# Shaping a minibinder for a RanBP2-type domain protein

A tryptophan sits in a loop of the target, a RanBP2-type domain-containing protein from Pseudoalteromonas. With neighbouring phenylalanines and a nearby helix, it forms the site facing a helical minibinder of 77 residues.

Target sequence: MTLVYTHENLTLVMNMEAALQSAGIKTYIKNQFSAGGRGEIPCFETWPELWVTSEFQLEQAKEIVANIMSQEQQPDWHCKNCDEQNGAAFDFCWQCDAAKPS

Starting binder sequence: SKERILDAAEDAAKHLEPEDKHVFRMFIKEAKAMSEDDEKALELMKKLYLIVVYNVPPEKFSEETREVLLEFYRENL

Here is the predicted structure of the unmutated complex.
């Protein structure tokens, strides 16, 4: 197993996992869940980590991660359908599912 | 039940930032399409739970939503 991505925001780690899984890459998120108190909403203590379990898929996984991280550095975009602001790393609108303009 | 947890998660998700809403919407759509007995459906419900509890301040949850989320945690995590 090899660590390929980590971020303080679990949601971004989950998005990266979804991208790898859609390409057929087996993944595992470590520290996805931190200890919660009794009767309390849990929170994480360490950054969640995305691991790739197959050495055969590792190079492909690294390329996907690098591409998405590069996109995260791009400006936000506005949806043509509903005018909502969307993060550069996402290729669909969170409000209406419309595709990111090219 | 799946219906209860998805309803609570959607209620909590109203308070998410846009980037977190992207991931939430992707997972909720997939979870709603699946049978409750599907092993992947439980996995998706766990992911939806984690997204809202890590990103929404607890004081923003309604009492009912907080109770459902805590119940889900105790039963599945």
């Amino acid at each position: 197993m090899t660590l390929v991505y980590t971020h303080e925001n679990l949601t971004l780690v989950m998005n990266m996992e979804a991208a790898l899984q859609s390409a057929g890459i087996k993944t595992y998120i470590k520290n996805q869940f931190s200890a919660g108190g009794r009767g309390e909403i849990p929170c994480f203590e360490t950054w969640p980590e995305l691991w790739v379990t197959s050495e055969f898929q590792l190079e492909q996984a690294k390329e996907i991660v690098a591409n998405i991280m590069s996109q995260e550095q791009q400006p936000d975009w506005h949806c043509k359908n509903c005018d909502e602001q969307n993060g550069a790393a996402f290729d669909f609108c969170w409000q209406c599912d419309a595709a990111k303009p090219s | 039940s799946k219906e209860r947890i998805l309803d609570a998660a959607e209620d909590a998700a109203k308070h998410l930032e846009p980037e977190d809403k992207h991931v939430f919407r992707m997972f909720i759509k997939e979870a709603k399409a699946m049978s409750e007995d599907d092993e992947k459906a439980l996995e998706l419900m766990k992911k939806l739970y984690l997204i809202v509890v890590y990103n929404v301040p607890p004081e923003k949850f309604s009492e009912e939503t907080r109770e459902v989320l805590l119940e889900f945690y105790r039963e599945n995590l």

All structures and binding effects here are computed predictions, not laboratory measurements. Each variant changes the binder and is compared with the working design, the best one so far.

## Variant 1

Problem: Could H to F at position 22 and L to I at position 70 give the binder a tighter hold?

Solution: No, the predicted hold is looser. In binder helix 2, H22 lies against target F90, F92 and W94, hydrogen-bonding to N86 and the loop backbone. In helix 4, L70 meets target G39. The variant has no reliable pose. Phenylalanine cannot make histidine's hydrogen bonds, though either change could be responsible.

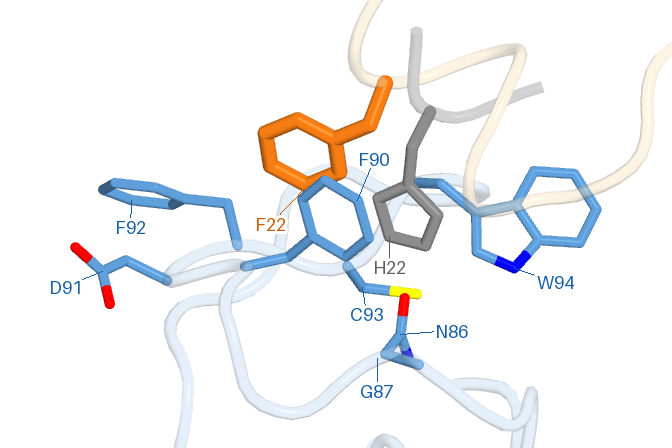
H to F at position 22, old side chain gray and new orange, with target residues including N86, F90 and W94 in blue. Here and below, any dashes link polar atoms that lie close in one sampled model; the discussion ignores those that don't recur across predictions.

## Variant 2

Problem: Would dropping A to G at position 12 and Y to Q at position 54 mean missing a better binder?

Solution: Yes, the pair is predicted to bind better and is kept. Position 12, in helix 1, has no steady target contact either way. In helix 3, Y54 rests on target L10, P42 and F44, whereas glutamine only grazes L10. Binder H22 also loses its hydrogen bond to target N86, so the contacts do not explain the gain.

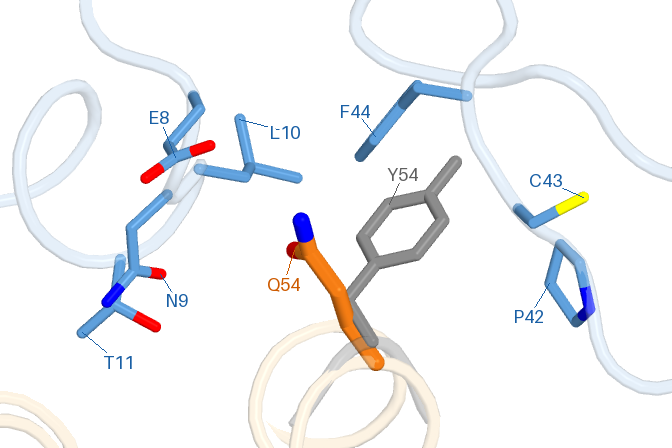
Y to Q at position 54, beside target L10, P42 and F44.

## Variant 3

Problem: Is E to D at position 19 with R to E at position 25 harmful or helpful?

Solution: Very harmful, by prediction. In helix 2, E19 touches target L12, while R25 lies on target W94, bonds to the loop backbone and forms a salt bridge with D97. The variant cannot be placed confidently. Glutamate at position 25 may repel target D97, although shortening binder E19 could contribute.

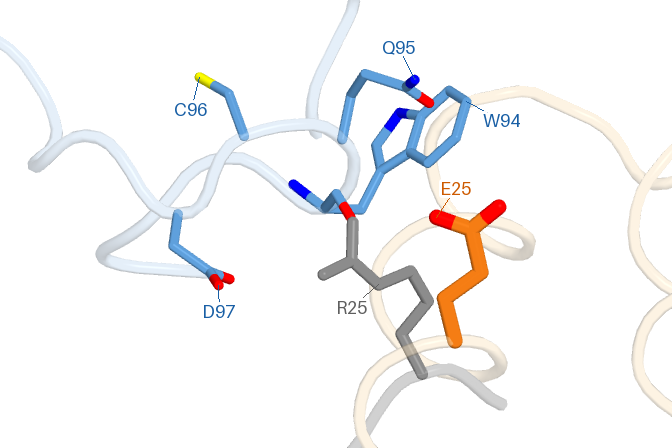
R to E at position 25, laid onto the earlier pose near target W94 and D97.

## Variant 4

Problem: Would the binder bind better or worse after E to N at position 19 and H to F at position 22?

Solution: Far worse, the prediction says. Beforehand, binder E19 meets target L12, and binder H22 hydrogen-bonds to the backbone of target F92. Afterwards, no dependable pose emerges. A second loss involving phenylalanine suggests that position 22 needs a polar group, though neither variant isolates it.

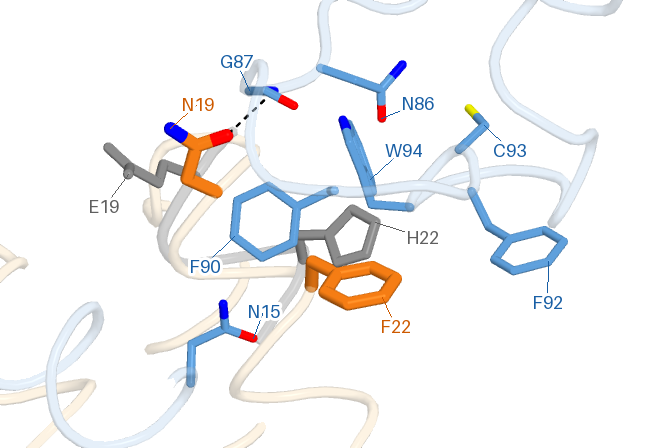
H to F at position 22 and E to N at position 19, near target F90, F92 and W94.

## Variant 5

Problem: Does H to N at position 22 reduce binding?

Solution: No, it increases predicted binding and joins the working design. Asparagine still lies against target F90 and W94, but trades histidine's contacts with F92 for hydrogen bonds to N86 and the G87 backbone. Its compact amide, both donor and acceptor, seems to suit this loop. Elsewhere, binder P18 gains contact with target Q85, and binder D20 loses its bond to target T11.

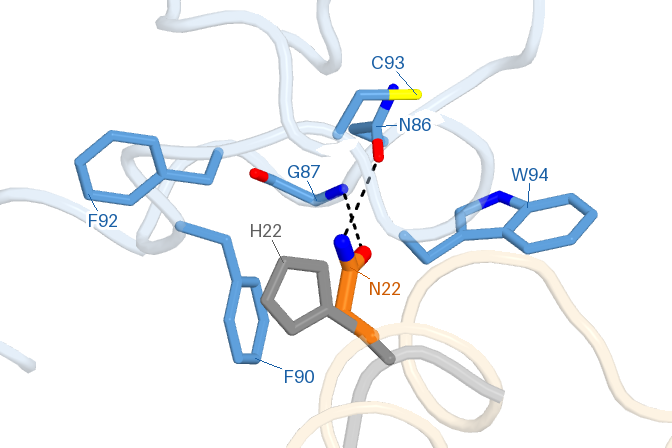
H to N at position 22, among target N86, G87, F90 and W94.

## Variant 6

Problem: Could G to A at position 12 and Q to Y at position 54 tighten the hold?

Solution: No, the modelled hold loosens. Position 12 still lacks a steady contact. Tyrosine settles against target L10 and F44, where glutamine only brushes L10, yet more packing brings no benefit. This reversal agrees with variant 2 without showing which position matters, and binder G12 and Q54 stay.

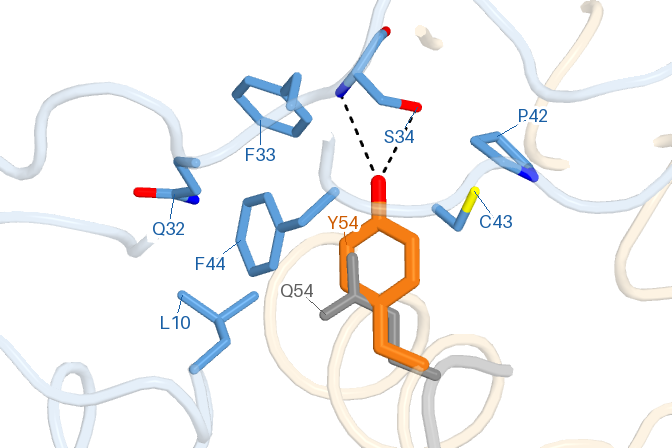
Q to Y at position 54, near target L10, F33 and F44.

## Variant 7

Problem: Would skipping M to V at position 26 and K to T at position 47 mean missing a better binder?

Solution: No, predicted binding declines sharply. In helix 2, M26 skims target N15 and A18. In helix 3, K47 lies along target M14 and pairs with the charge of E17. The variant finds no convincing pose. Threonine cannot form that salt bridge, and both new side chains branch near the backbone, which may weaken the helices.

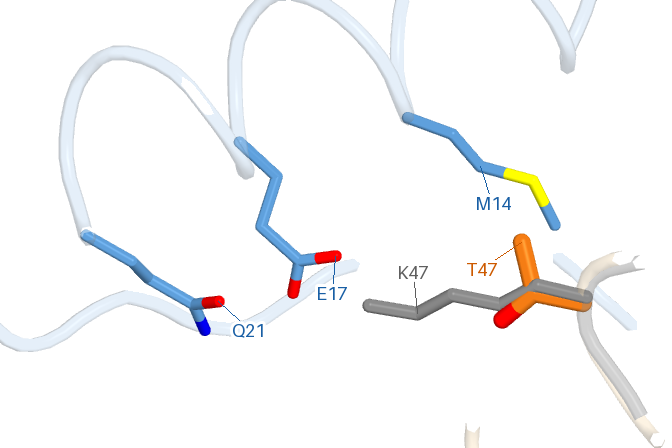
K to T at position 47, laid onto the earlier pose beside target M14 and E17.

## Variant 8

Problem: Is D to E at position 20 harmful or helpful?

Solution: Helpful, by prediction, so it is carried forward. At this helix 2 position, both acids hydrogen-bond to target N9 and touch T11. Elsewhere, binder P18 now reaches target N86, and binder Q54 bonds to the backbone of target L10. The longer side chain may let the binder settle more favorably.

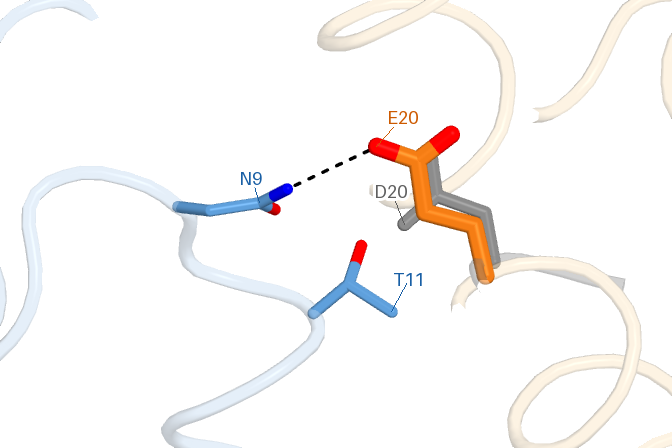
D to E at position 20, beside target N9 and T11.

## Variant 9

Problem: Would binding be better or worse after V to S at position 23 and F to Y at position 27?

Solution: Much worse, as computed. In helix 2, V23 fits among target T11, N15 and F90, while binder F27 covers target M14 and A18. The variant's placement is uncertain. Each change brings a hydroxyl into a packed region, where burial without a hydrogen-bond partner would probably be costly.

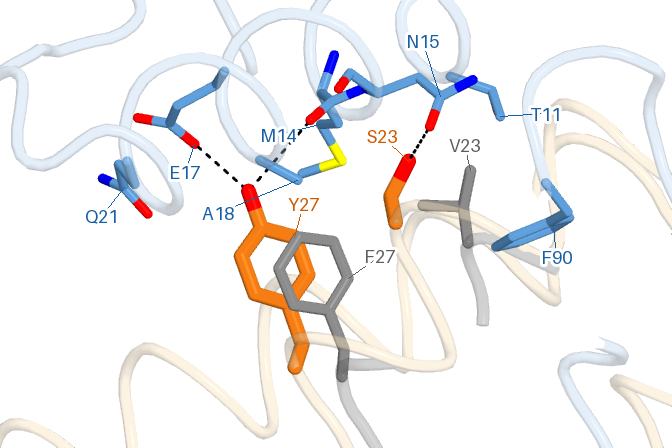
V to S at position 23 and F to Y at position 27, facing target M14, N15, A18 and F90.

## Variant 10

Problem: Does N to I at position 22 with F to D at position 61 reduce binding?

Solution: Yes, expected binding falls greatly, and no reliable pose remains. Isoleucine cannot reproduce asparagine's hydrogen bonds to target N86 and the G87 and F92 backbone. Binder F61, in a loop, rests on target I41, a nonpolar partner ill suited to aspartate. Either mismatch could explain the decline.

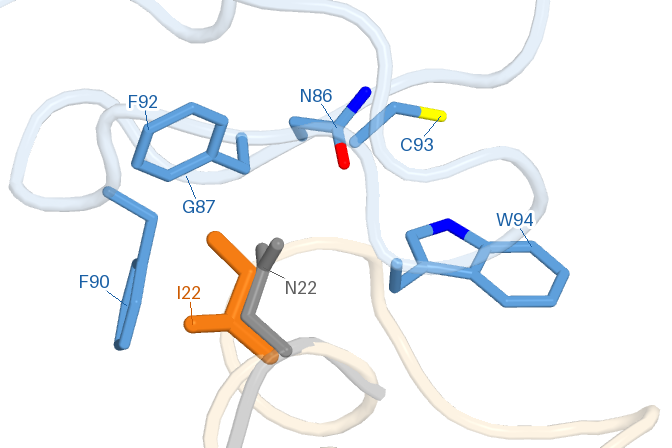
N to I at position 22, laid onto the earlier pose among target N86, G87 and W94.

## Variant 11

Problem: Could E to S at position 20 and N to T at position 22 give a tighter hold?

Solution: No, the predicted hold is far looser. Binder E20 bonds to target N9, and binder N22 to target N86 and nearby backbone. The variant's contacts cannot be assigned confidently. Both replacements are polar but have less reach, suggesting that polarity alone is insufficient at one or both positions.

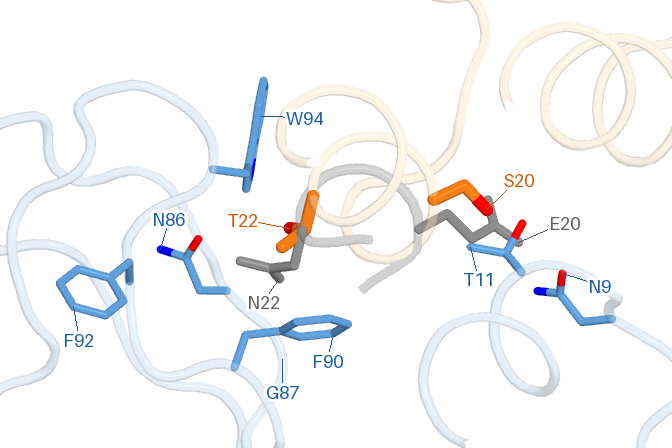
N to T at position 22 and E to S at position 20, with target N9, T11 and N86.

## Variant 12

Problem: Would leaving out E to D at position 20 and Y to L at position 73 mean missing a better binder?

Solution: No, computed binding drops steeply, with no trustworthy pose. Binder E20 bonds to target N9, and Y73 in helix 4 leans on target P42. Variant 8 already favors glutamate, but aspartate allows a pose in earlier designs, so losing the tyrosine ring may add to the damage.

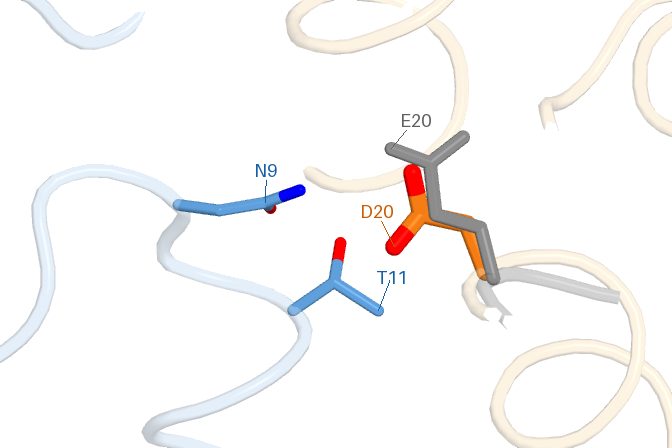
E to D at position 20, laid onto the earlier pose beside target N9 and T11.

## Variant 13

Problem: Is I to F at position 28 with K to T at position 46 harmful or helpful?

Solution: Helpful in the model, and both enter the working design. In helix 3, threonine sits against target F33, which lysine hardly reaches. Position 28, in helix 2, has no steady contact either way. Binder Y73 gains contact with target R38, but binder N22 and R25 each lose a bond to the target backbone, and R25 loses its salt bridge to target D97. New packing may outweigh these losses, though neither change is isolated.

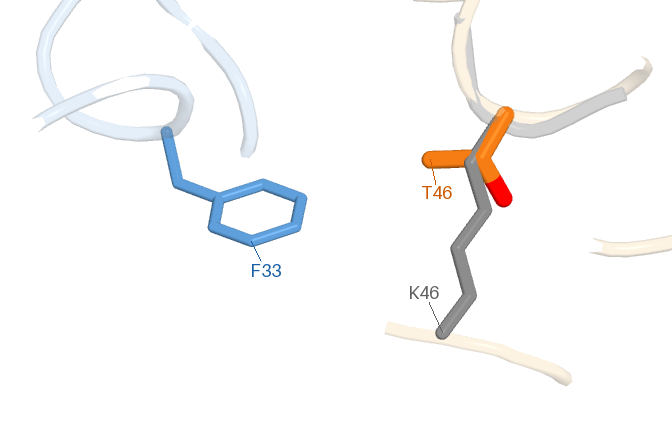
K to T at position 46, beside target F33.

## Variant 14

Problem: Would the binder fare better or worse after N to L at position 22 and L to I at position 50?

Solution: Far worse, by prediction, with no credible pose. Leucine approximates asparagine's shape but cannot bond to target N86 or G87. In helix 3, L50 nestles among target L10, M14 and F33, where isoleucine's different branching may fit poorly. The two effects cannot be separated.

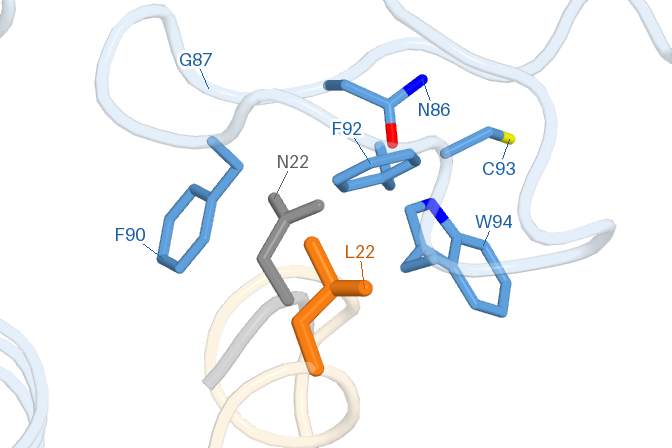
N to L at position 22, among target N86, G87, F90 and W94.

## Variant 15

Problem: Does I to E at position 51 reduce binding?

Solution: Yes, it greatly reduces predicted binding. In helix 3, I51 presses against target T11 and M14, and with glutamate the binder cannot be placed reliably. This single change probably forces a charge into a spot that favors nonpolar packing.

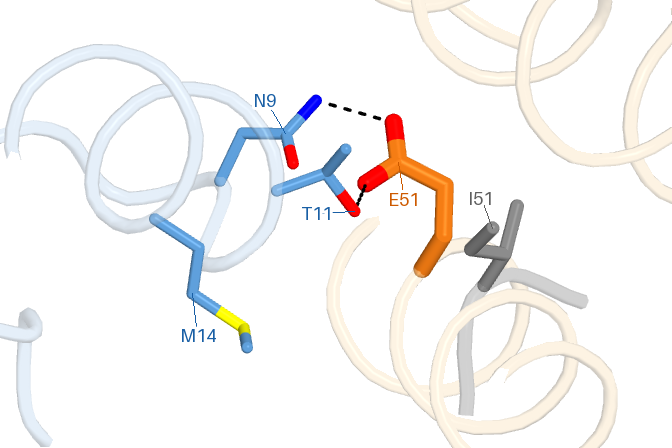
I to E at position 51, near target N9, T11 and M14.

## Variant 16

Problem: Could E to D at position 20 and N to H at position 22 strengthen the hold?

Solution: No, the modelled hold is much looser. Aspartate bonds to target T11 as well as N9, while histidine bonds to the target's F92 backbone instead of N86 and G87. The pose shifts: binder P18 leaves target N86, and binder Q54 loses its bonds to the backbone of target E8 and L10. Together, binder E20 and N22 appear to set the alignment.

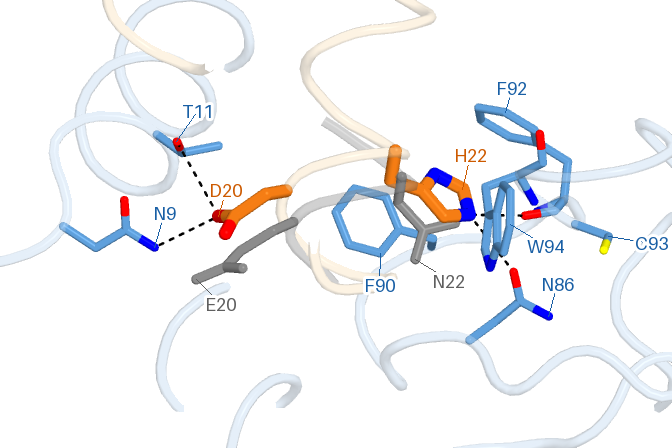
N to H at position 22 and E to D at position 20, with target N9, T11, N86 and F92.

## Variant 17

Problem: Would passing over E to Q at position 19 and V to T at position 53 mean missing a better binder?

Solution: Yes, expected binding improves, and both are kept. Glutamine touches target L12 just as glutamate does. Position 53, in helix 3, has no steady contact before or after, and binder Q54 loses its bond to the backbone of target E8. Removing a charge beside leucine might help, but the contacts offer no clear explanation.

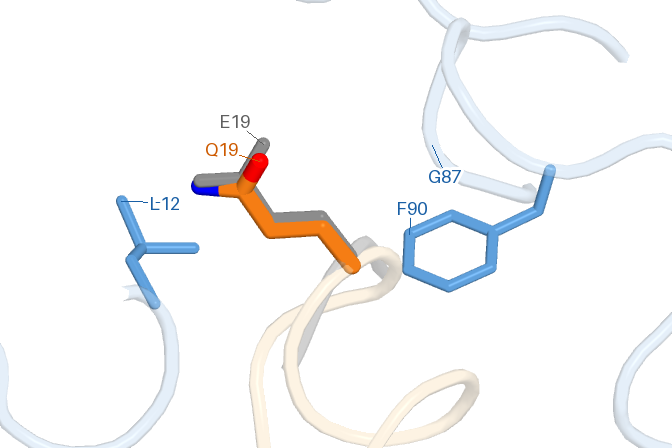
E to Q at position 19, near target L12, G87 and F90.

## Variant 18

Problem: Is V to L at position 23 harmful or helpful?

Solution: Very harmful, as modelled. Valine fits between T11 and N15 of the target helix and F90 of the target loop, whereas leucine yields no dependable pose. Both are nonpolar, so extra bulk or altered shape is the likely problem.

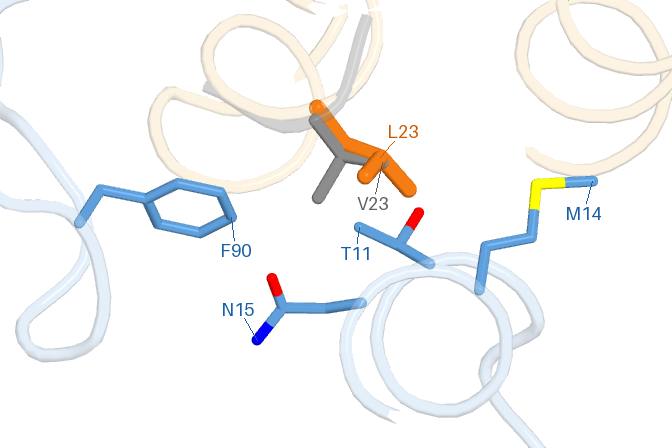
V to L at position 23, among target T11, N15 and F90.

## Variant 19

Problem: Would the binder bind better or worse after E to S at position 59?

Solution: Neither, predicted binding is similar, and the working design stays as it is. This loop position makes no lasting target contact with either side chain, which probably explains its tolerance.

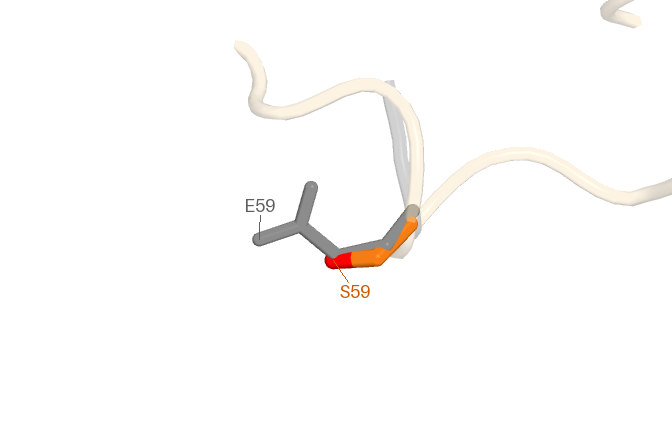
E to S at position 59, with no target residue close enough to draw.

## What this target wants

The best design is variant 17, with a confidently modelled interface and far better predicted binding than the start. Its changes leave the binder with G12, Q19, E20, N22, F28, T46, T53 and Q54.

Final binder sequence: SKERILDAAEDGAKHLEPQEKNVFRMFFKEAKAMSEDDEKALELMTKLYLIVTQNVPPEKFSEETREVLLEFYRENL

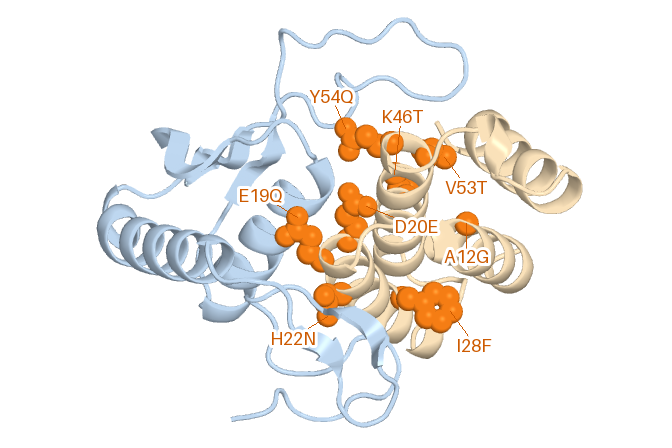
The final complex, target pale blue and binder pale orange, with side chains that differ from the start as orange spheres.

The predictions favor an interface carried by binder helices 2 and 3. Single changes support asparagine at position 22, bonding to target N86 and G87 beside W94, and glutamate at position 20, reaching target N9. They also support compact valine at position 23 and nonpolar isoleucine at position 51.

Paired changes give less certain support for keeping binder F27, K47 and L50 around target M14, with the lysine meeting target E17, and binder R25 against target W94. Binder Q54, T46 and Q19 are each favored only alongside a second change.

The predictions disfavor leucine's bulk at position 23 and a negative charge at position 51. More tentatively, they argue against nonpolar side chains or threonine at position 22, an acid at position 25, and added hydroxyls at positions 23 and 27.